# Shaping a minibinder against a bacterial HTH cro/C1-type protein

A lone tryptophan, the only one in the target's sequence, sits in a largely helical site among phenylalanines, aliphatic side chains and acidic residues. The target is a bacterial HTH cro/C1-type domain-containing protein, and the binder was a 91-residue helical miniprotein. None of these designs was made or tested, so every structure and outcome here is a computed prediction.

Target sequence: MSEFQEFLNEQLQDDEFRKEWEDIQPEMDVIRAMIDARISQNLTQKELAERTGINQADISKLENGTRNPSLKLLKRLADGMGMTLKLEFIPKSPAKG

Starting binder: MIEVVRKAAEKLPEDLKKEALKIIDEESKKLEEVEAKEGGSEEEEREVYDELGLRLLKAMMAFREKNGKKDRAATFPLLKAIMRIYYLYLR

In silico complex, binder last:
């Protein structure tokens, strides 16, 4: 286990820090899902830009996490990739996740 | 990724901003050295990002301990950048 992971695990034992960390996680999951979806379709950022009409620079910003995508933008991305967008709300487990 | 982290650091309170930017510059130089090698190792790149994330997280937590938890919002941009490092490079 890396030194970062060990230190992070220590910080996560604090309830307030853990809540902060968990509050950011859905945003990061969206970014990861966007990247994985594009790669799964064998598309470059440029090719996805051409299919969606979204500037390549904006796609880069979305994938680097400097901009949060709107739901409308996620729909355009999914359509350009030939994919269906599905959203799920999953119950949280109590206590230690 | 370095530029994303640098932009986050510029939003921080002055003392933390100064320390974070120093950390970022030092680790960026290491990353440039790794990337300049022919066949530069993905493991070497990952090690630089592990160190970057660790140093930034330690700096943020030390700042919060010194200044109290009420500065959580002021340090939040750095926390988001640290999580991006974790999710994209370390996980």
């Amino acid at each position: 286990m890396s030194e970062f992971q060990e230190f992070l695990n220590e910080q996560l034992q604090d309830d307030e820090f853990r809540k902060e960390w968990e509050d950011i996680q859905p945003e990061m999951d969206v970014i990861r899902a966007m990247i994985d979806a594009r790669i799964s379709q064998n598309l470059t950022q440029k090719e996805l830009a051409e299919r969606t009409g979204i500037n390549q620079a904006d796609i880069s910003k979305l994938e680097n996490g400097t901009r949060n995508p709107s739901l409308k933008l996620l729909k355009r991305l999914a359509d350009g990739m030939g994919m269906t967008l599905k959203l799920e709300f999953i119950p949280k487990s109590p206590a230690k996740g | 990724m370095i530029e994303v982290v640098r932009k986050a650091a510029e939003k921080l309170p002055e003392d933390l901003k100064k320390e974070a930017l120093k950390i970022i510059d030092e680790e960026s130089k290491k990353l440039e050295e790794v990337e300049a090698k022919e066949g530069g190792s993905e493991e070497e790149e990952r090690e630089v990002y592990d160190e970057l994330g660790l140093r930034l997280l330690k700096a943020m937590m030390a700042f919060r301990e010194k200044n109290g938890k009420k500065d959580r919002a002021a340090t939040f941009p750095l926390l988001k950048a640290i999580m991006r490092i974790y999710y994209l490079y370390l996980r």

The binder met the site mainly through its third and fourth helices. Each trial changed the incumbent, meaning the best binder up to that point.

## Trial 1: Arg72Asn

Binder Arg72, on helix 4, only grazed target Glu20. Per the model, binding after Arg72Asn moved neither up nor down, and the starting design stayed. Asparagine grazed the same glutamate, suggesting that this marginal contact did not require a positive charge.

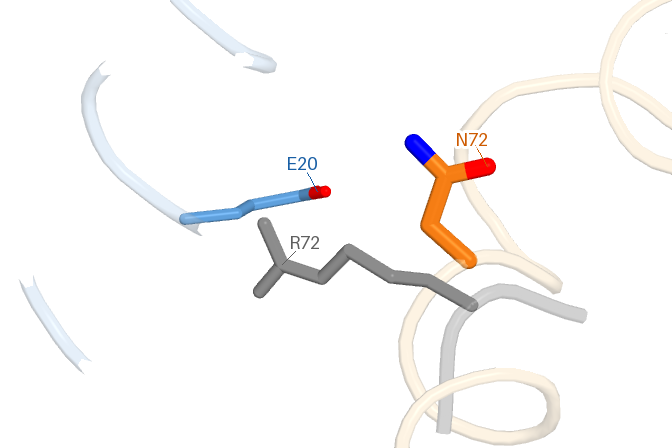
Arg72Asn beside target Glu20, with the old side chain gray, the new one orange and target residues blue. In every panel, a dashed line is a polar contact in that particular model; a bond that most other predictions lack is treated as absent in the text.

## Trial 2: Met83Ala/Arg84Lys

On helix 4, Met83 lay against target Trp21, Ile24, Gln25 and Met28, while Arg84 touched target Met28 and hydrogen-bonded to the Gly65 backbone. The pair was predicted to make a better binder and was carried forward.

Ala83 kept only Trp21 and Ile24, and Lys84 reproduced arginine's contacts. A smaller residue may have let the helix settle more comfortably against the tryptophan, though neither change was tried alone.

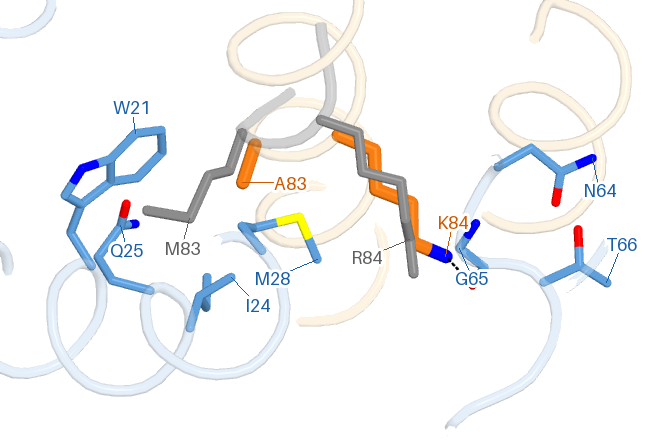
Met83Ala and Arg84Lys with target Trp21, Ile24, Gln25, Met28 and Gly65.

## Trial 3: Lys58Gln/Ala74Glu

Lys58, on helix 3, rested on target Phe7; Ala74, on helix 4, had no steady partner. Computed binding was unaltered, and the incumbent stood. Gln58 still met Phe7, and Glu74 made no lasting contact. The ring probably needed only the methylene groups that lysine and glutamine share.

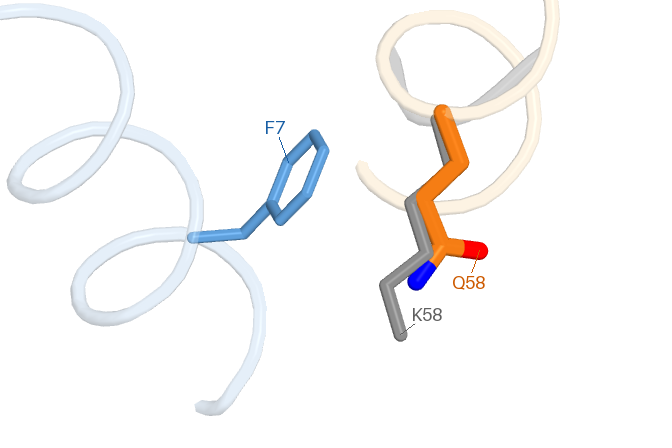
Lys58Gln beside target Phe7.

## Trial 4: Leu54Glu/Lys69His/Arg72Lys

Leu54, on helix 3, touched target Glu3, Phe4 and Phe7. Loop residue Lys69 formed a salt bridge with target Glu16, and in this incumbent Arg72 paired with target Asp14, Glu16 and Glu20. What the changes produced was weaker predicted binding, so they were dropped.

The binder shifted, gaining contacts with target Asn64 and Arg38. Glu54 and His69 had no steady partners, Lys72 merely brushed target Gln11, and binder Leu57 left target Leu8 and Phe17. Losing packing and salt bridges together may have loosened this end of the interface.

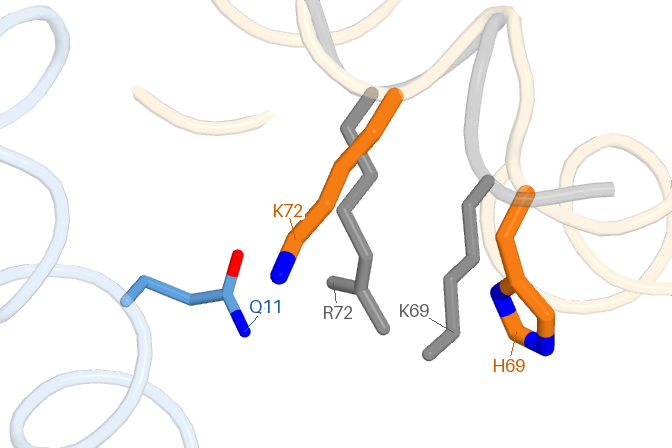
Arg72Lys and Lys69His with target Gln11, the old binder overlaid on the new pose.

## Trial 5: Asp50Ala/Lys80His

Asp50, on helix 3, hydrogen-bonded to target Ser2 and the Phe4 backbone. Lys80, on helix 4, touched target Ile24 and paired with Glu27. Modelled binding stayed level, leaving the incumbent in place.

Ala50 barely reached Phe4, while His80 kept Ile24 and hydrogen-bonded to Glu27. The lost polar bonds were perhaps worth little because water competes for such partners.

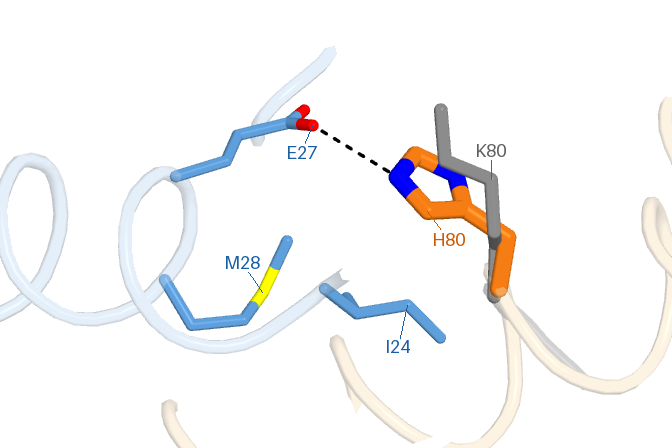
Lys80His with target Ile24, Glu27 and Met28.

## Trial 6: Leu57Glu/Leu88Tyr

Leu57, on helix 3, nestled among target Phe4, Phe7, Leu8 and Phe17; Leu88, on helix 4, touched target Asn64. The prediction was a far worse binder, and the pair was discarded.

The complex could not be placed reliably, so the new contacts were unknown. Burying a carboxylate in a hydrophobic cluster is costly and was the likelier cause, although the tyrosine may have contributed.

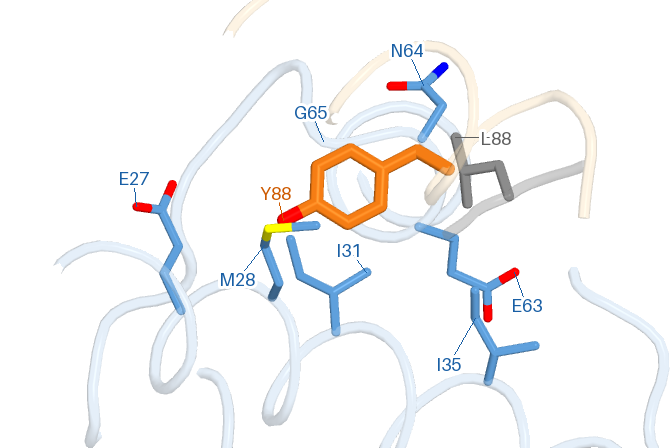
Leu88Tyr with target Ile31, Ile35, Glu63 and Asn64.

## Trial 7: Met60Ala/Leu79Arg/Ile82His

Met60, on helix 3, skimmed target Phe17. On helix 4, Leu79 fitted against target Phe17, Glu20, Trp21 and Ile24, and Ile82 against Phe4. Computed binding was far weaker, and the incumbent remained.

No trustworthy arrangement of the two chains emerged. Arginine probably suited leucine's largely nonpolar pocket badly, but its effect could not be separated from the other changes.

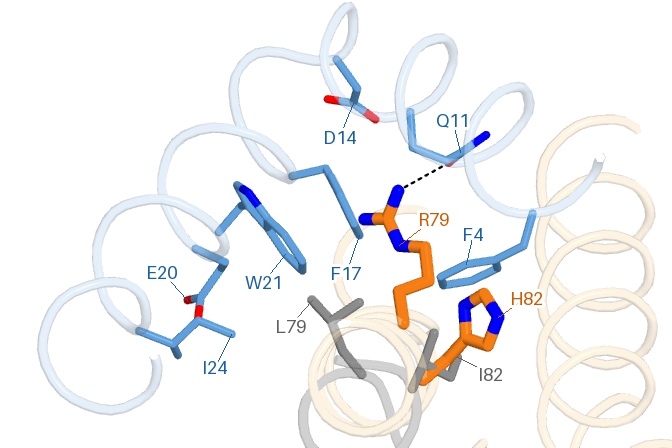
Leu79Arg and Ile82His with target Phe4, Phe17, Glu20, Trp21 and Ile24.

## Trial 8: Lys80Ile/Ala83Arg

Lys80 touched target Ile24 and formed a salt bridge with Glu27, while Ala83 faced target Trp21 and Ile24. Together the changes produced weaker predicted binding and were not kept.

Both new residues retained those packing partners, but the salt bridge was gone. Since histidine had been tolerated at 80, a bulky, charged arginine beside the tryptophan was a plausible cause; isoleucine's inability to bond with Glu27 was another.

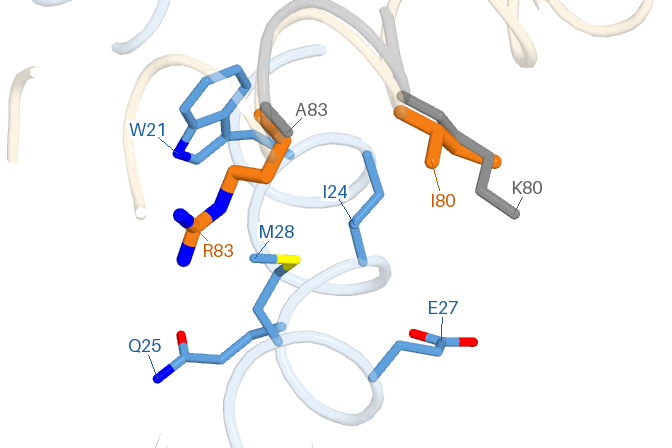
Ala83Arg and Lys80Ile with target Trp21, Ile24 and Glu27.

## Trial 9: Leu54Val/Lys69Thr/Ile82Ser

Leu54 covered target Glu3, Phe4 and Phe7, Lys69 paired with target Glu16, and Ile82 touched target Phe4. Per the model, binding hardly moved, so the incumbent stayed.

Val54 and Ser82 kept their predecessors' partners, whereas Thr69 lost the salt bridge. That bridge therefore looked dispensable, and positions 54 and 82 appeared to accept smaller side chains.

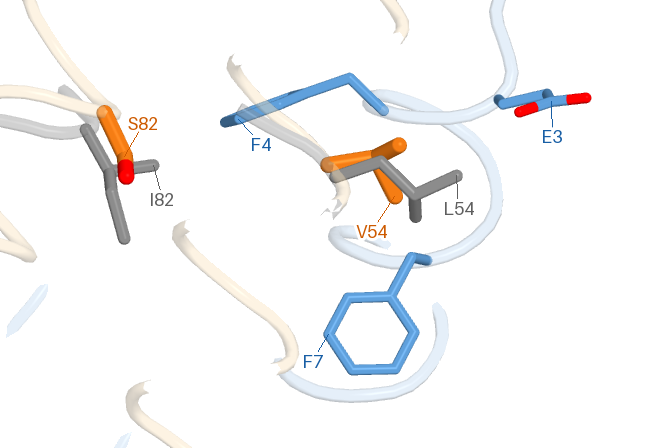
Leu54Val and Ile82Ser with target Glu3, Phe4 and Phe7.

## Trial 10: Leu79Phe/Leu90Tyr

Leu79 sat among target Phe17, Glu20, Trp21 and Ile24, and Leu90, at the end of helix 4, touched target Phe4. The prediction marked this pair as probably neutral, and it was not adopted.

Phe79 kept the same neighbours, suggesting room for a larger hydrophobic residue. Tyr90 traded Phe4 for target Gln5 and a hydrogen bond to Ser2, while binder Asp50 lost its own bond to that serine. Gains and losses may have cancelled.

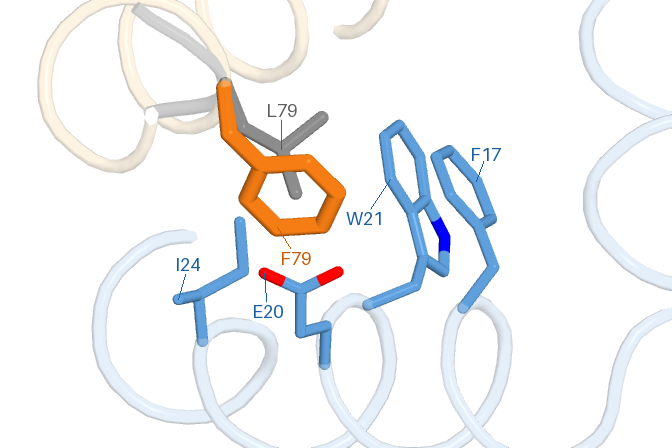
Leu79Phe with target Phe17, Glu20, Trp21 and Ile24.

## Trial 11: Leu54Lys/Lys58Gln/Tyr87Asn

Leu54 touched target Glu3, Phe4 and Phe7, Lys58 shared Phe7, and Tyr87, on helix 4, leaned on target Met28. Computed binding was tighter, and all three changes entered the incumbent.

Lys54 gave up Phe7 but formed a salt bridge with Glu3, and Gln58 stayed on Phe7. Asn87 kept Met28 and hydrogen-bonded to target Gln25 and, through its own backbone, Arg32. A compact polar residue may have suited that partly polar surface, though no single change could be credited.

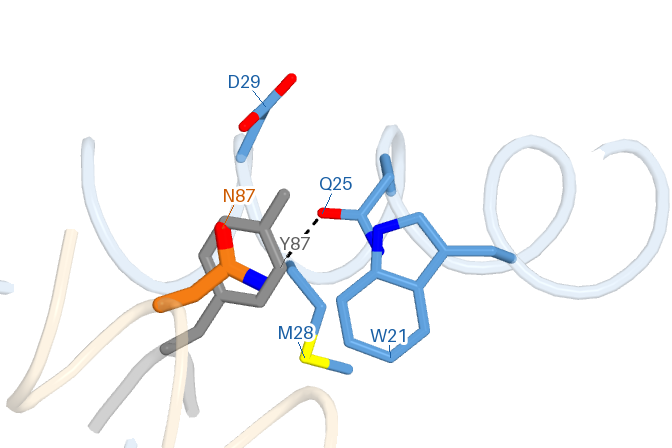
Tyr87Asn with target Trp21, Gln25, Met28 and Asp29.

## Trial 12: Leu88Arg

In this incumbent, Leu88 made only glancing contact with target Ile35. What Leu88Arg produced was tighter predicted binding, and it was carried forward.

Arg88 lay against target Glu63, and binder Met1 gained contact with target Asn64. Arginine's reach and charge probably suited the glutamate's surroundings well enough to outweigh the like charge of nearby target Arg38.

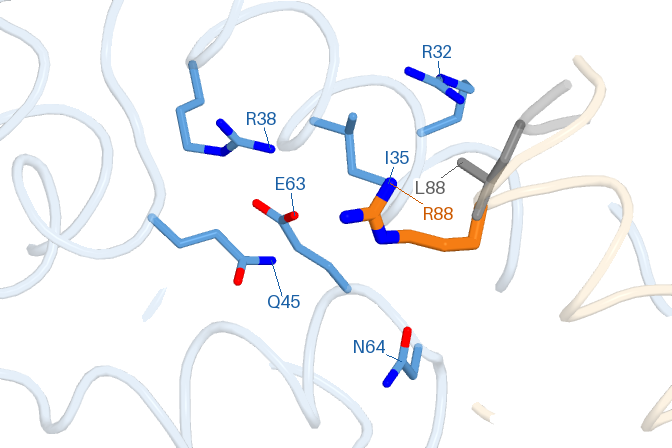
Leu88Arg with target Ile35, Arg38, Glu63 and Asn64.

## Trial 13: Met61Glu/Tyr86His/Arg91Gly

Met61, on helix 3, touched target Phe7, Gln11 and Phe17. Tyr86, on helix 4, met target Phe4 and Trp21 and hydrogen-bonded to Gln5. Terminal Arg91 paired with target Asp29 and touched Arg32. Modelled binding fell steeply, and the incumbent held.

Glu61 lost Phe7, Gly91 lost the salt bridge, and binder Arg88 left target Glu63. His86 kept tyrosine's partners and added target Leu8. A charge beside Phe17, a smaller ring and the missing bridge could each have contributed.

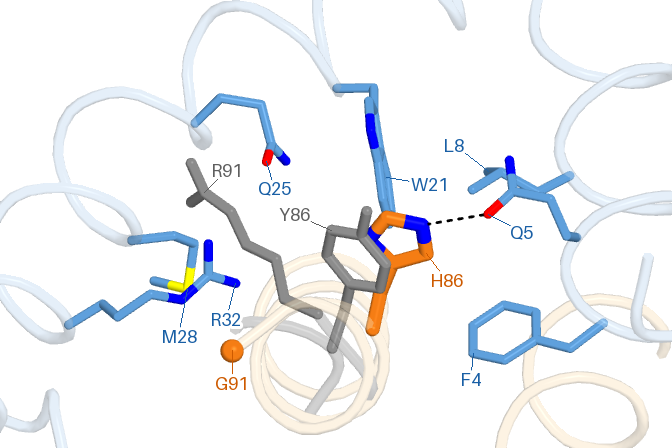
Tyr86His and Arg91Gly with target Phe4, Gln5, Leu8, Trp21 and Arg32.

## Trial 14: Lys54Glu

Lys54 rested on target Glu3 and Phe4, forming a salt bridge with the former. The charge reversal was predicted to be about neutral, and lysine stayed.

Glu54 touched both residues despite facing a like charge. The salt bridge thus seemed to matter little, perhaps because it lay exposed near the target's terminus, and it probably did not explain the gain in trial 11.

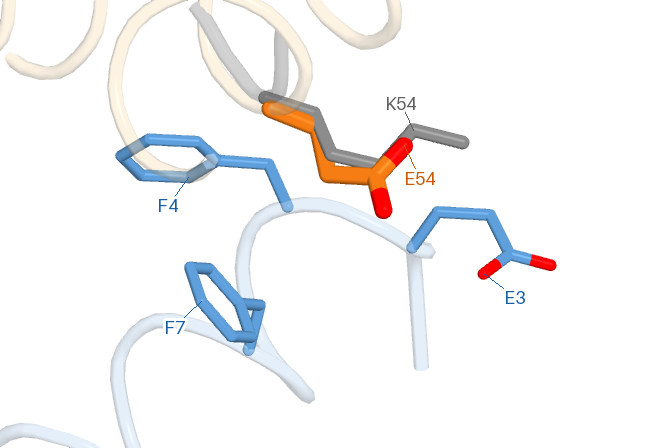
Lys54Glu with target Glu3, Phe4 and Phe7.

## Trial 15: Leu90Glu

Leu90 lay against target Phe4. Computed binding with glutamate was weaker, so leucine was retained.

Glu90 still touched Phe4 and hydrogen-bonded to target Ser2, but binder Leu57 lost Phe4 and binder Arg88 lost target Glu63, while other packing appeared along helix 4. Since tyrosine had been tolerated here, the cost probably came from placing a charge against the ring.

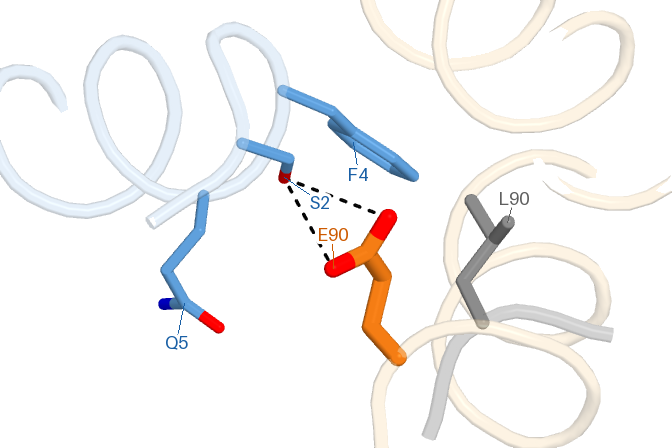
Leu90Glu with target Ser2, Phe4 and Gln5.

## Trial 16: Lys11Leu/Gly53Ala/Asn87His

Lys11, on helix 1, had no steady target contact, and Gly53, on helix 3, scarcely reached target Phe4. Asn87 touched target Met28, hydrogen-bonding to its backbone and to Arg32. The combination produced far weaker predicted binding and was dropped.

Leu11 remained out of contact, and Ala53 pressed on Phe4. His87 exchanged the Met28 hydrogen bond for one to target Asp29, while binder Arg88 left target Glu63. Crowding at 53 or 87 was possible, but the contacts did not explain so large a loss.

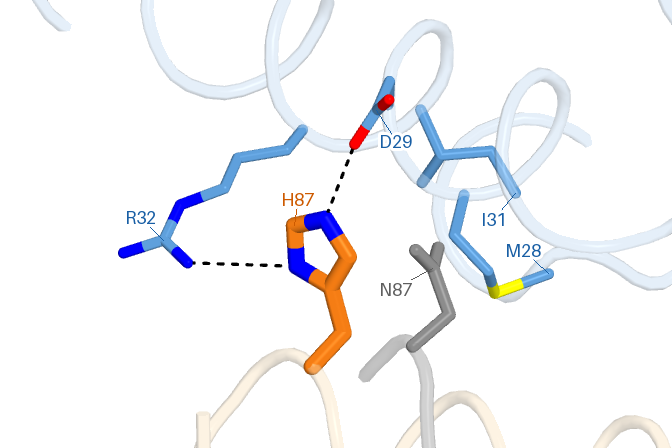
Asn87His with target Met28, Asp29, Ile31 and Arg32.

## Trial 17: Lys54Phe/Asn87Arg/Leu90Ile

Lys54 engaged target Glu3 and Phe4, Asn87 bonded to target Met28 and Arg32, and Leu90 touched target Phe4. Per the model, binding dropped sharply, and the changes were rejected.

Phe54 added target Phe7 but lost the salt bridge, Arg87 swapped the Met28 hydrogen bond for a salt bridge to target Asp29, and Ile90 kept Phe4. Binder Leu57, however, lost target Phe4 and Phe17. The larger side chains may have propped the central interface apart.

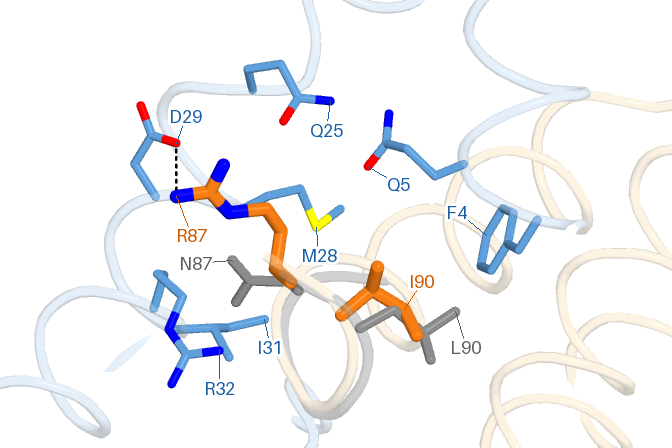
Asn87Arg and Leu90Ile with target Phe4, Met28, Asp29 and Arg32.

## The final design

The best design came from trial 12 and carried Leu54Lys/Lys58Gln/Met83Ala/Arg84Lys/Tyr87Asn/Leu88Arg. It was predicted to bind far better than the starting design.

Final binder: MIEVVRKAAEKLPEDLKKEALKIIDEESKKLEEVEAKEGGSEEEEREVYDELGKRLLQAMMAFREKNGKKDRAATFPLLKAIAKIYNRYLR

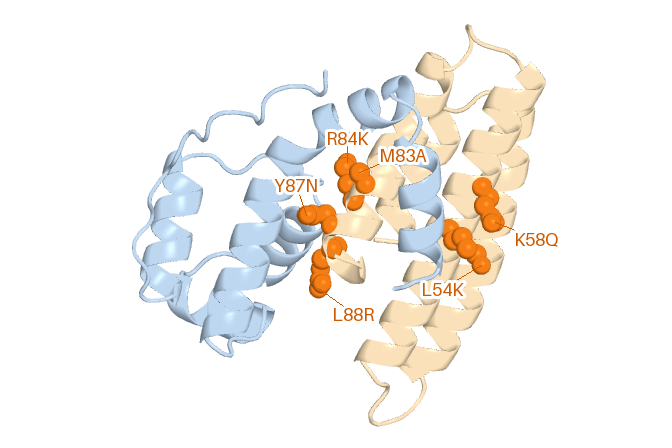
The final complex, with the target pale blue, the binder pale orange and side chains that differ from the start as orange spheres.

## What this target wants from a binder

The predictions favored a hydrophobic centre, with binder Leu57, Met61, Leu79, Tyr86 and Leu90 covering target Phe4, Phe7, Leu8, Phe17, Trp21 and Ile24. Aromatic replacements were tolerated at 79 and 90. Every design that put a charge at 57, 61, 79 or 90 fared worse, although only Leu90Glu was tried alone.

Along helix 4, the predictions favored a small residue at 83 against target Trp21 and a compact, hydrogen-bonding asparagine at 87 beside target Met28, both inferred from combined changes. Lysine or arginine at 84 reached the target's Gly65 backbone. Arginine at 88, beside target Glu63, gave the only gain traced to a single change.

Binder positions 50, 54, 58, 69, 72 and 82 were more forgiving, and several of their polar contacts seemed expendable individually. The predictions argued against removing several such contacts together, adding bulk at 83 or 87, or gaining outlying contacts at the expense of Leu57's place among the target's phenylalanines.